Interviewer: The target is a bacterial CBS domain-containing protein: MRIAEILRRKGCEVATVTPGTTVRALLAVLAEHNIGAVVVSPGGGRISGIVSERDVVRGLHEYGAGLLDTPVSDIMTTPVRTCAPEDRVDGLRRIMTEHRVRHLPVVRDDRLVGIVSIGDVVKSAISELATERQLLVDYVQGRY
The starting design is a 63-residue minibinder: SPERELERMIRWSAAHARNHRRFGAFALQLLAAGREDAQRIIEEQALELLRLYEEEDAILDEQ

Here is the predicted structure of the unmutated complex.
């Protein structure tokens, strides 16, 4: 399975914020979309970084609630590891576990086209295993 | 082994989902309520979540 197939199922919208967006405004975006991370973009499909709920939690512990009025660029992860729509999902599983990455922006032709989470990748892996099991059952039962 | 790696990733993903407690929504609600102790509660919850994040990531280090 390829990343493009995950994006088709999730939909094509990518939530982004600008580098100057406050942490307070970021939390509203995360809550509104019920997501754990967003891409930080200055516009034009470019990527400045990625910021997650985990980055906010670390920042609140380290700097206190005053963090809420600072720009997301102060806490975002950069440089950003990315993937392409043509990449295979099982390759991403290894990248995510080896580098402890929970979200990857998807880039095509130097433009942001999506985001993939660890949950998306796990769901895809489970679905593939279920399909393979059903194909084997059908083969054994002569229904192929 | 590929099977052990996938099993660890599934457990890691499940722990991550369990630890995602919509902290942002919680924090915004406390601040909107105007509680005097909102900042302290938010900072205490952040510290607790950091401990949970450490336990979550430890799954990847298991054999």
């Amino acid at each position: 399975m390829r990343i493009a197939e995950i994006l088709r199922r999730k939909g094509c919208e990518v939530a982004t914020v600008t580098p100057g967006t406050t942490v307070r405004a970021l939390l509203a975006v995360l809550a509104e979309h019920n997501i754990g991370a967003v891409v930080v973009s200055p516009g034009g499909g470019r990527i400045s970084g990625i910021v997650s709920e985990r980055d906010v939690v670390r920042g609140l512990h380290e700097y206190g609630a005053g963090l809420l009025d600072t720009p997301v660029s102060d806490i975002m992860t950069t440089p950003v590891r990315t993937c392409a729509p043509e990449d295979r999902v099982d390759g991403l599983r290894r990248i995510m576990t080896e580098h402890r990455v929970r979200h990857l922006p998807v880039v095509r032709d130097d433009r942001l086209v999506g985001i993939v989470s660890i949950g998306d990748v796990v769901k895809s892996a489970i679905s593939e295993l279920a399909t393979e099991r059903q194909l084997l059952v059908d083969y054994v039962q002569g229904r192929y | 082994s590929p099977e052990r790696e996938l099993e660890r990733m599934i457990r890691w993903s499940a722990a991550h989902a369990r630890n995602h407690r919509r902290f942002g929504a919680f924090a915004l609600q406390l601040l909107a309520a105007g509680r005097e102790d909102a900042q302290r509660i938010i900072e205490e919850q952040a510290l607790e979540l950091l401990r949970l994040y450490e336990e979550e990531d430890a799954i990847l280090d298991e054999q």
How does it sit?

Designer: Every structure and binding effect here is computed, not measured. The binder lays two helices on the target. On the first, M9 and W12 cover a patch around target M96, T97 and I118. On the second, L49, L50 and Y53 gather around target V57, while E56, D57 and D61 pair with target arginines.

Interviewer: The opening round changes M to Q at position 9 and D to Y at position 57. M9 lies against target R93, M96, T97, I118, V121 and V122, and D57 pairs with target R54 and R102. Does affinity rise or fall?

Designer: Predicted affinity falls sharply. Q9 hydrogen-bonds to target R93 but leaves the hydrophobic residues, and Y57 reaches target R100 without either salt bridge. Either loss could be responsible.

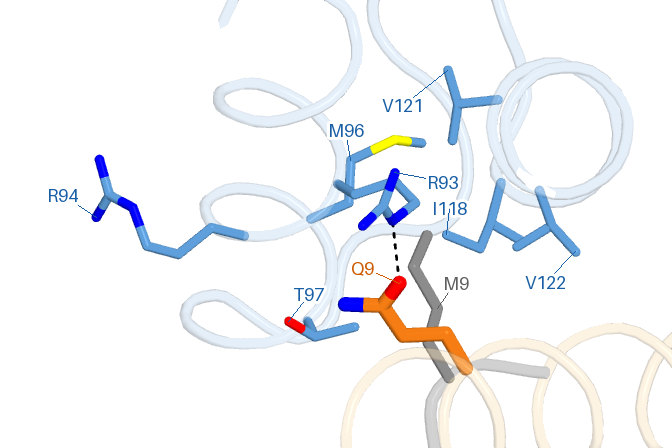
M to Q at position 9 near target R93, M96 and I118, with the old side chain gray, the new one orange and target residues blue. These views use one predicted model apiece and draw its polar contacts as dashes; the text goes by what most predictions agree on, which may be fewer bonds.

Interviewer: Next come W to I at position 12 and R to S at position 22. W12 covers target M96, T97, R100, R102 and I118, and R22 hydrogen-bonds to target A31's backbone. Is the target held less tightly?

Designer: Yes, far less tightly in the prediction. Both new residues only graze it. Losing the broad ring is a plausible cause, though the substitutions aren't separated.

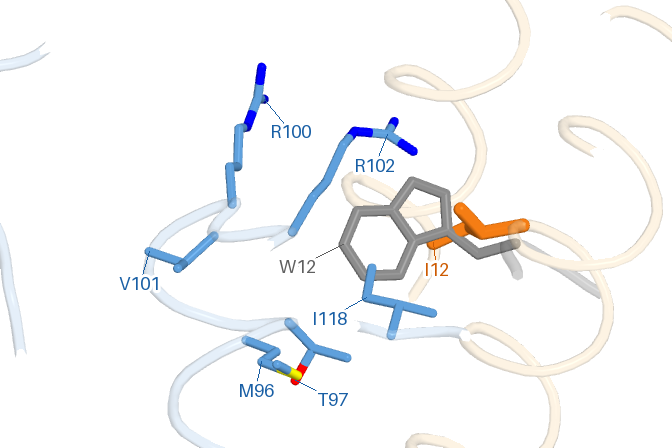
W to I at position 12, with target M96, R102 and I118.

Interviewer: Now R to S at position 22 accompanies E to Y at position 56, where the glutamate pairs with target R54 and R102. Does the binder attach better?

Designer: No, it is predicted to attach less well. Neither replacement keeps a steady contact, so the backbone hydrogen bond and the salt bridges disappear together.

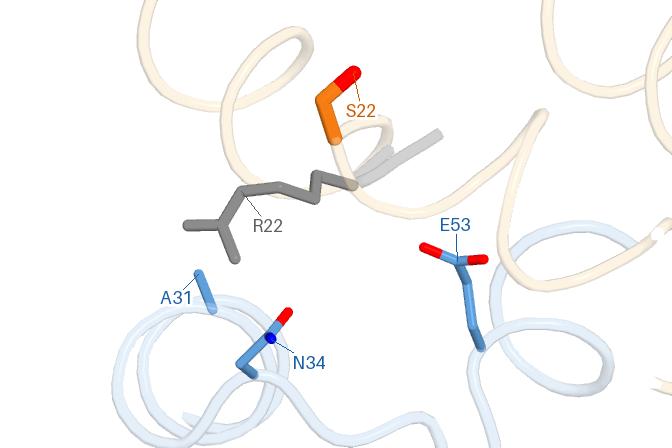
R to S at position 22, with target A31, N34 and E53.

Interviewer: Does D to E at position 57, the other partner of target R54 and R102, gain or lose affinity?

Designer: Neither; computed affinity is about the same, and the incumbent, our best design so far, stays. E57 keeps both salt bridges and adds target R100. Preserving the charge seems to matter more than extra reach.

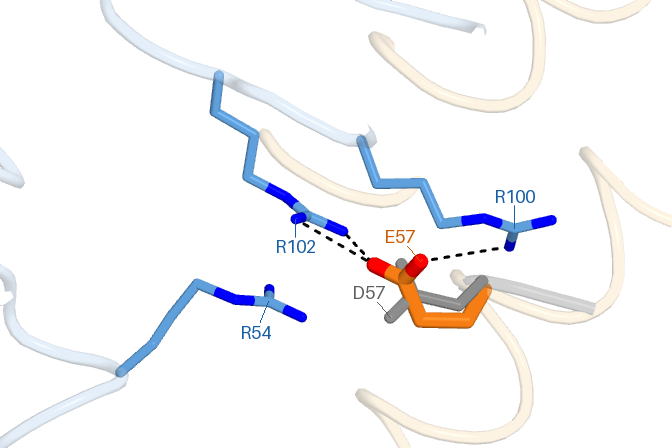
D to E at position 57, with target R54, R100 and R102.

Interviewer: Does E to Y at position 56 alone, facing those arginines, loosen binding?

Designer: Yes, predicted binding is looser. Y56 finds no stable partner. This substitution suffices for a loss without the change at 22, probably because a neutral ring cannot replace the acid.

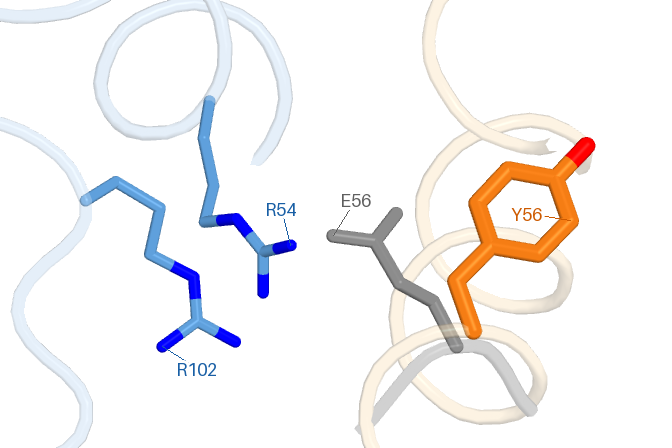
E to Y at position 56, with target R54 and R102.

Interviewer: Take M to L at position 9, on the patch around target I118 and V122. Is attachment better?

Designer: Yes, it is modelled as better, and this becomes the incumbent. The binder shifts: L9 meets target V122 and I126, binder L6 reaches target I126 and L129, and binder E5 pairs with target R93. Leucine may favor a better seating along this hydrophobic helix.

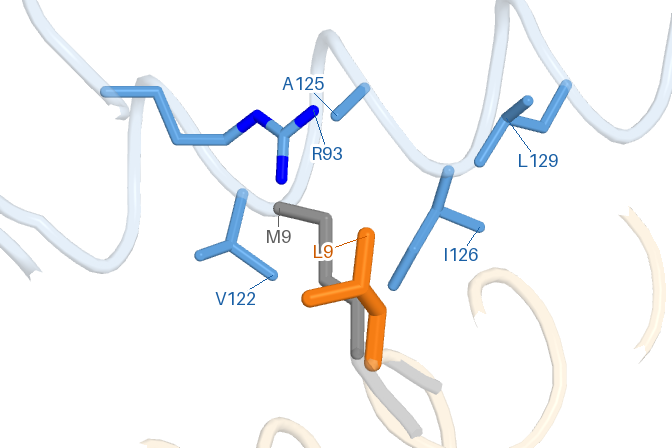
M to L at position 9, the old binder overlaid on the new pose, with target V122, I126 and L129.

Interviewer: What does L to I at position 49, which rests on target V57, do to affinity?

Designer: Predicted affinity drops. I49 still touches target V57, but binder A46 no longer does. Branching near the backbone may disturb the local fit.

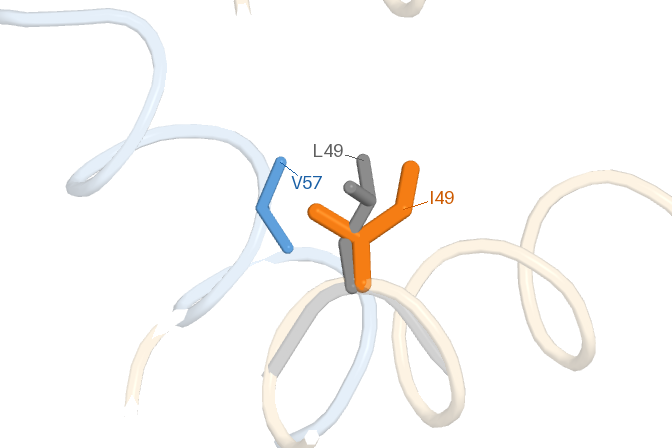
L to I at position 49, with target V57.

Interviewer: With L to E at position 60, now only brushing target T97 and R102, is binding weaker?

Designer: Yes, weaker by prediction. E60 lies against target R100 without a salt bridge, and binder E5 loses target R93. Nearby arginines apparently don't guarantee an acid a partner.

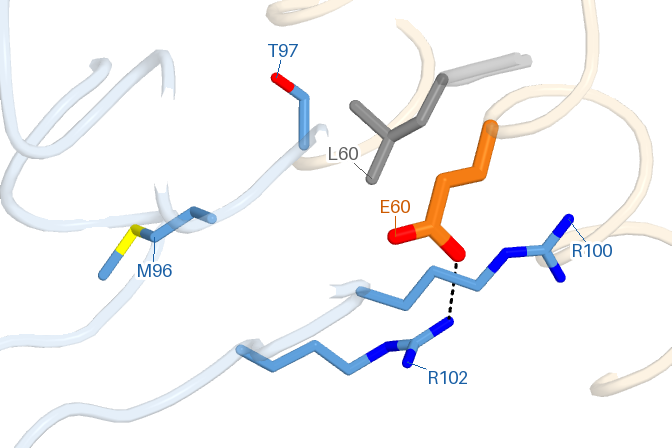
L to E at position 60, with target T97, R100 and R102.

Interviewer: Then E to K at position 5. E5 pairs with target R93 and touches target L129. Does the binder hold on better?

Designer: No, far worse in the model. The binder moves, K5 lands on target T97, and binder L6 leaves target I126 and L129. Losing the charge pair may undo that seating.

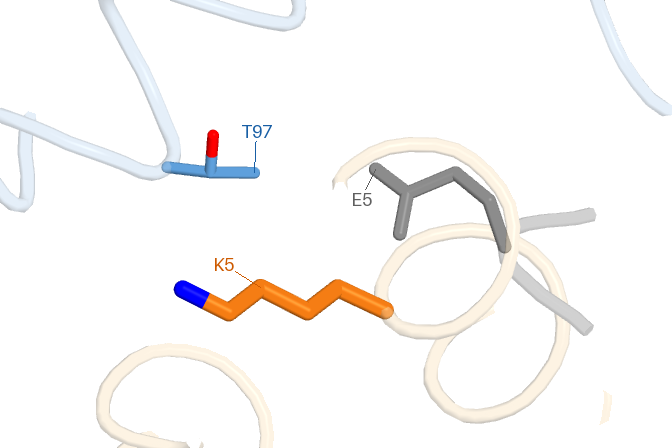
E to K at position 5, the old binder overlaid on the new pose, with target T97.

Interviewer: And E to S at position 5, facing the same target residues: gain or loss?

Designer: A large predicted loss. S5 has no lasting contact, and binder L6 loses the same partners. Since a neutral residue also suffers, the missing acid explains both results better than repulsion alone.

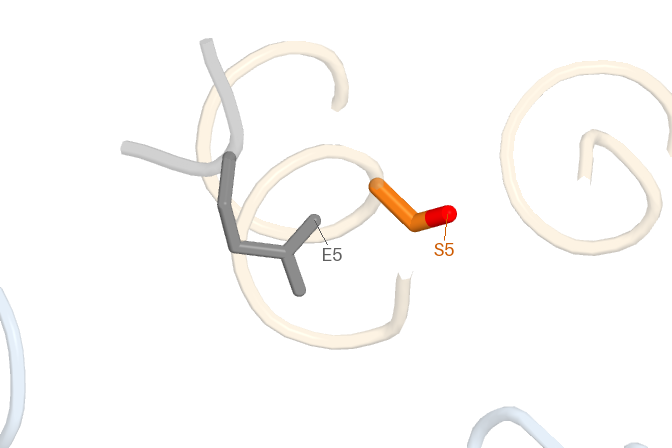
E to S at position 5, the old binder overlaid on the new pose, with no target residue near enough to draw.

Interviewer: Does L to W at position 9, against target V122 and I126, weaken the hold?

Designer: Yes, the computed hold is weaker. W9 reaches target R93, I118, V121 and V122, but binder E5 and L6 lose their partners. The bulk seems incompatible with the seating leucine allows.

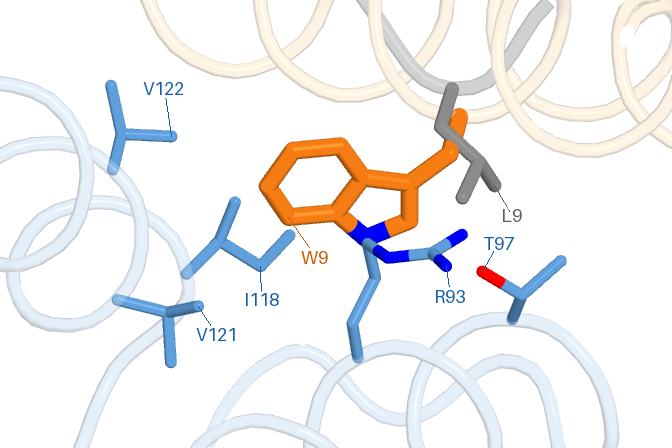
L to W at position 9, the old binder overlaid on the new pose, with target R93, I118 and V122.

Interviewer: Is attachment improved by L to I at position 60, with its faint contact to target T97 and R102?

Designer: No, it is expected to be poorer. I60 settles against target T97, and the contacts don't explain the decline.

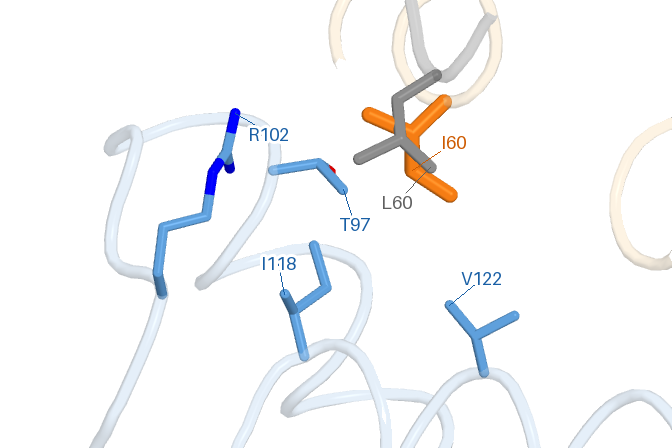
L to I at position 60, with target T97 and R102.

Interviewer: Consider N to S at position 19 with E to I at position 43. N19 grazes target E53, while E43 touches target G64 and hydrogen-bonds to target A65's backbone. Which way does affinity go?

Designer: Down, by prediction. S19 has no steady partner, and I43 touches target L60 and G64 but cannot make that hydrogen bond. Either substitution might contribute.

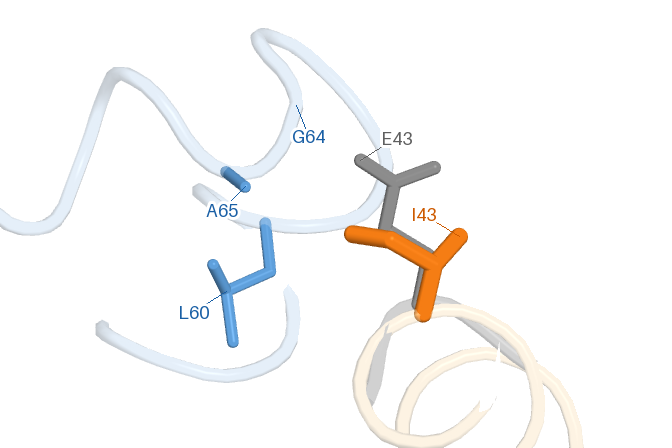
E to I at position 43, with target L60, G64 and A65.

Interviewer: Is binding looser after L to I at position 6, which lies on target I126 and L129?

Designer: Yes, it is modelled as looser. I6 keeps only target L129, suggesting that leucine's shape spans the pair better.

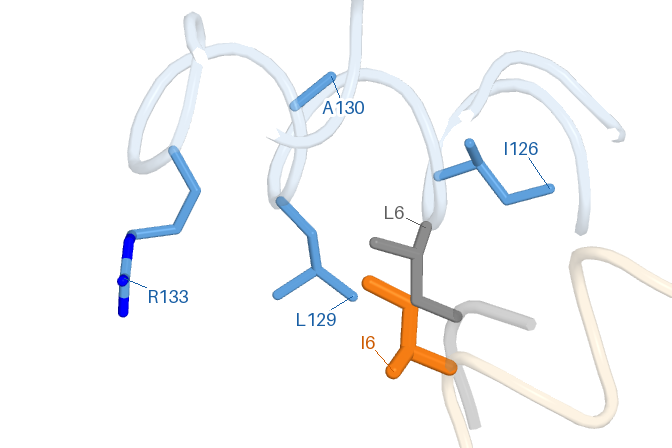
L to I at position 6, with target I126 and L129.

Interviewer: What about W to H at position 12, now on target I118, G119 and V122? Better attachment?

Designer: No, much poorer predicted attachment. H12 makes no steady contact. Isoleucine also lost its footing here, so the site probably needs a large hydrophobic ring.

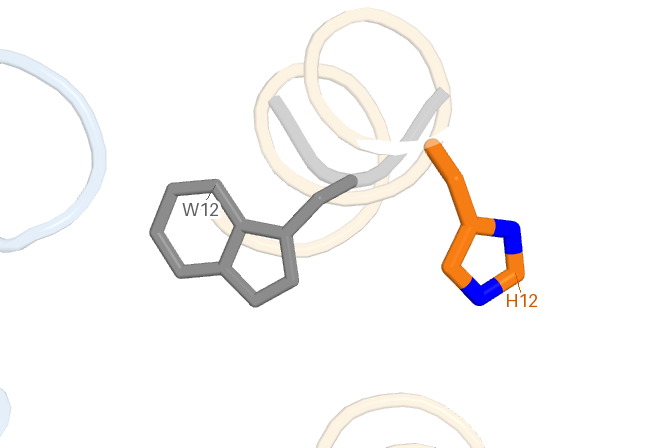
W to H at position 12, the old binder overlaid on the new pose, with no target residue near enough to draw.

Interviewer: In this incumbent, E56 pairs with target R54 alone. Does E to Y at position 56 gain or lose affinity here?

Designer: It loses heavily in the prediction. Y56 is again unpartnered, and binder F23 loses its backbone hydrogen bond to target E53. The acid appears important in both poses.

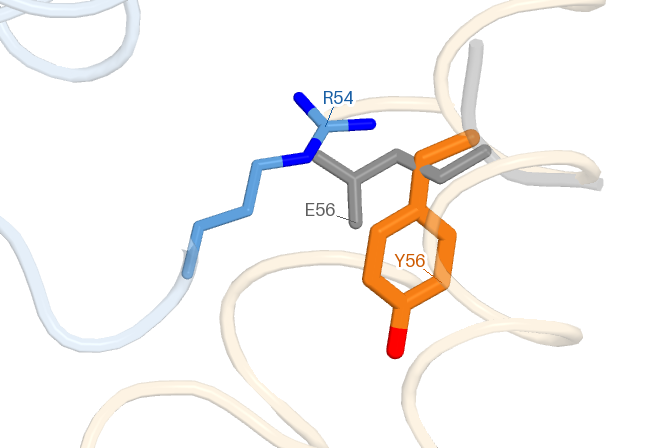
E to Y at position 56, with target R54.

Interviewer: Now P to R at position 2 and A to G at position 25, which only skim target L129 and A31 respectively. Is the target bound less tightly?

Designer: No, more tightly by prediction, making this the incumbent. R2 pairs with target E132, despite nearing target R93, while G25 has no steady contact. The binder shifts, returning W12 to target M96 and T97 and breaking E5's salt bridge. The new charge pair may help, but neither substitution is tested alone.

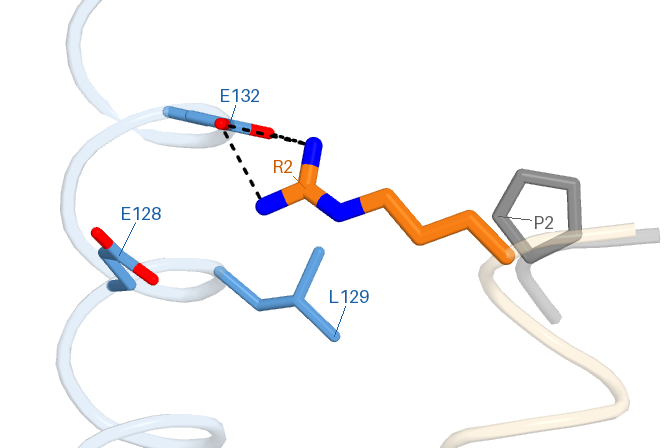
P to R at position 2, the old binder overlaid on the new pose, with target E128, L129 and E132.

Interviewer: Take L to I at position 31, on target L27 and A28, with L to F at position 49, on target V57. Does it attach better?

Designer: No, about as before in the model, so the incumbent stays. Both replacements keep the same partners, suggesting some tolerance, though opposing effects could cancel.

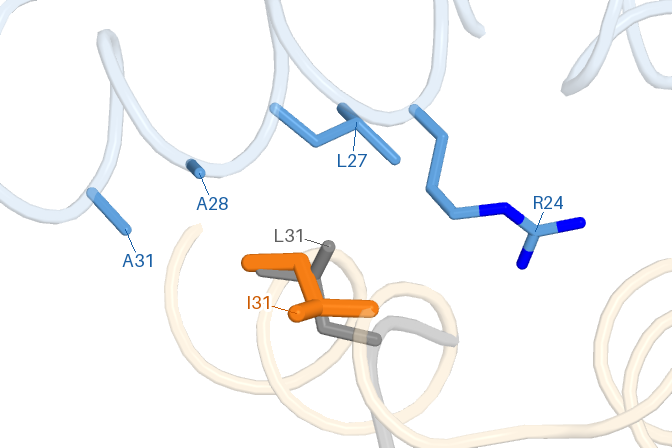
L to I at position 31, with target L27 and A28.

Interviewer: Which design is best overall?

Designer: The one carrying M to L at position 9, P to R at position 2 and A to G at position 25, predicted to bind far better than the start: SRERELERLIRWSAAHARNHRRFGGFALQLLAAGREDAQRIIEEQALELLRLYEEEDAILDEQ

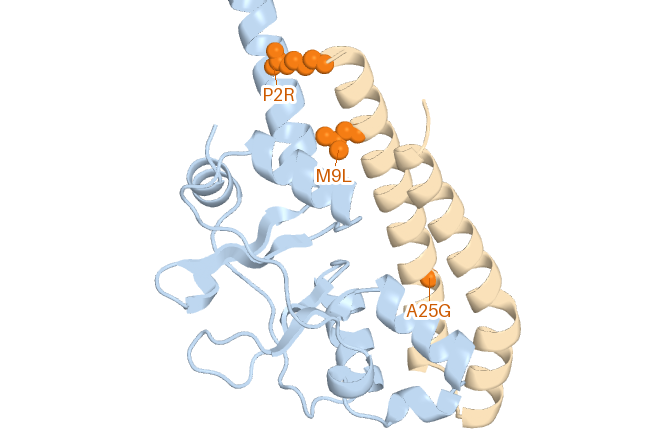
The final complex, with the target pale blue, the binder pale orange and side chains that differ from the start as orange spheres.

Interviewer: What does this target want from a binder?

Designer: The predictions favor leucine at binder position 9 and tryptophan at 12, covering the surface around target I118 and V122. They favor an acid at 56, and probably either acid at 57, facing target R54 and R102. Binder F23, L49, L50 and Y53 supply nonpolar cover around target V57. Arginine at 2 with glycine at 25 is favored as a pair.

They discourage tryptophan at 9, smaller residues at 12, tyrosine at 56, glutamate at 60, and isoleucine for leucine at 6, 49 or 60. Glutamate at 5 looks worth keeping, though its salt bridge depends on the pose. Because the binder can shift, the predictions favor judging each side chain by its effect on the whole interface.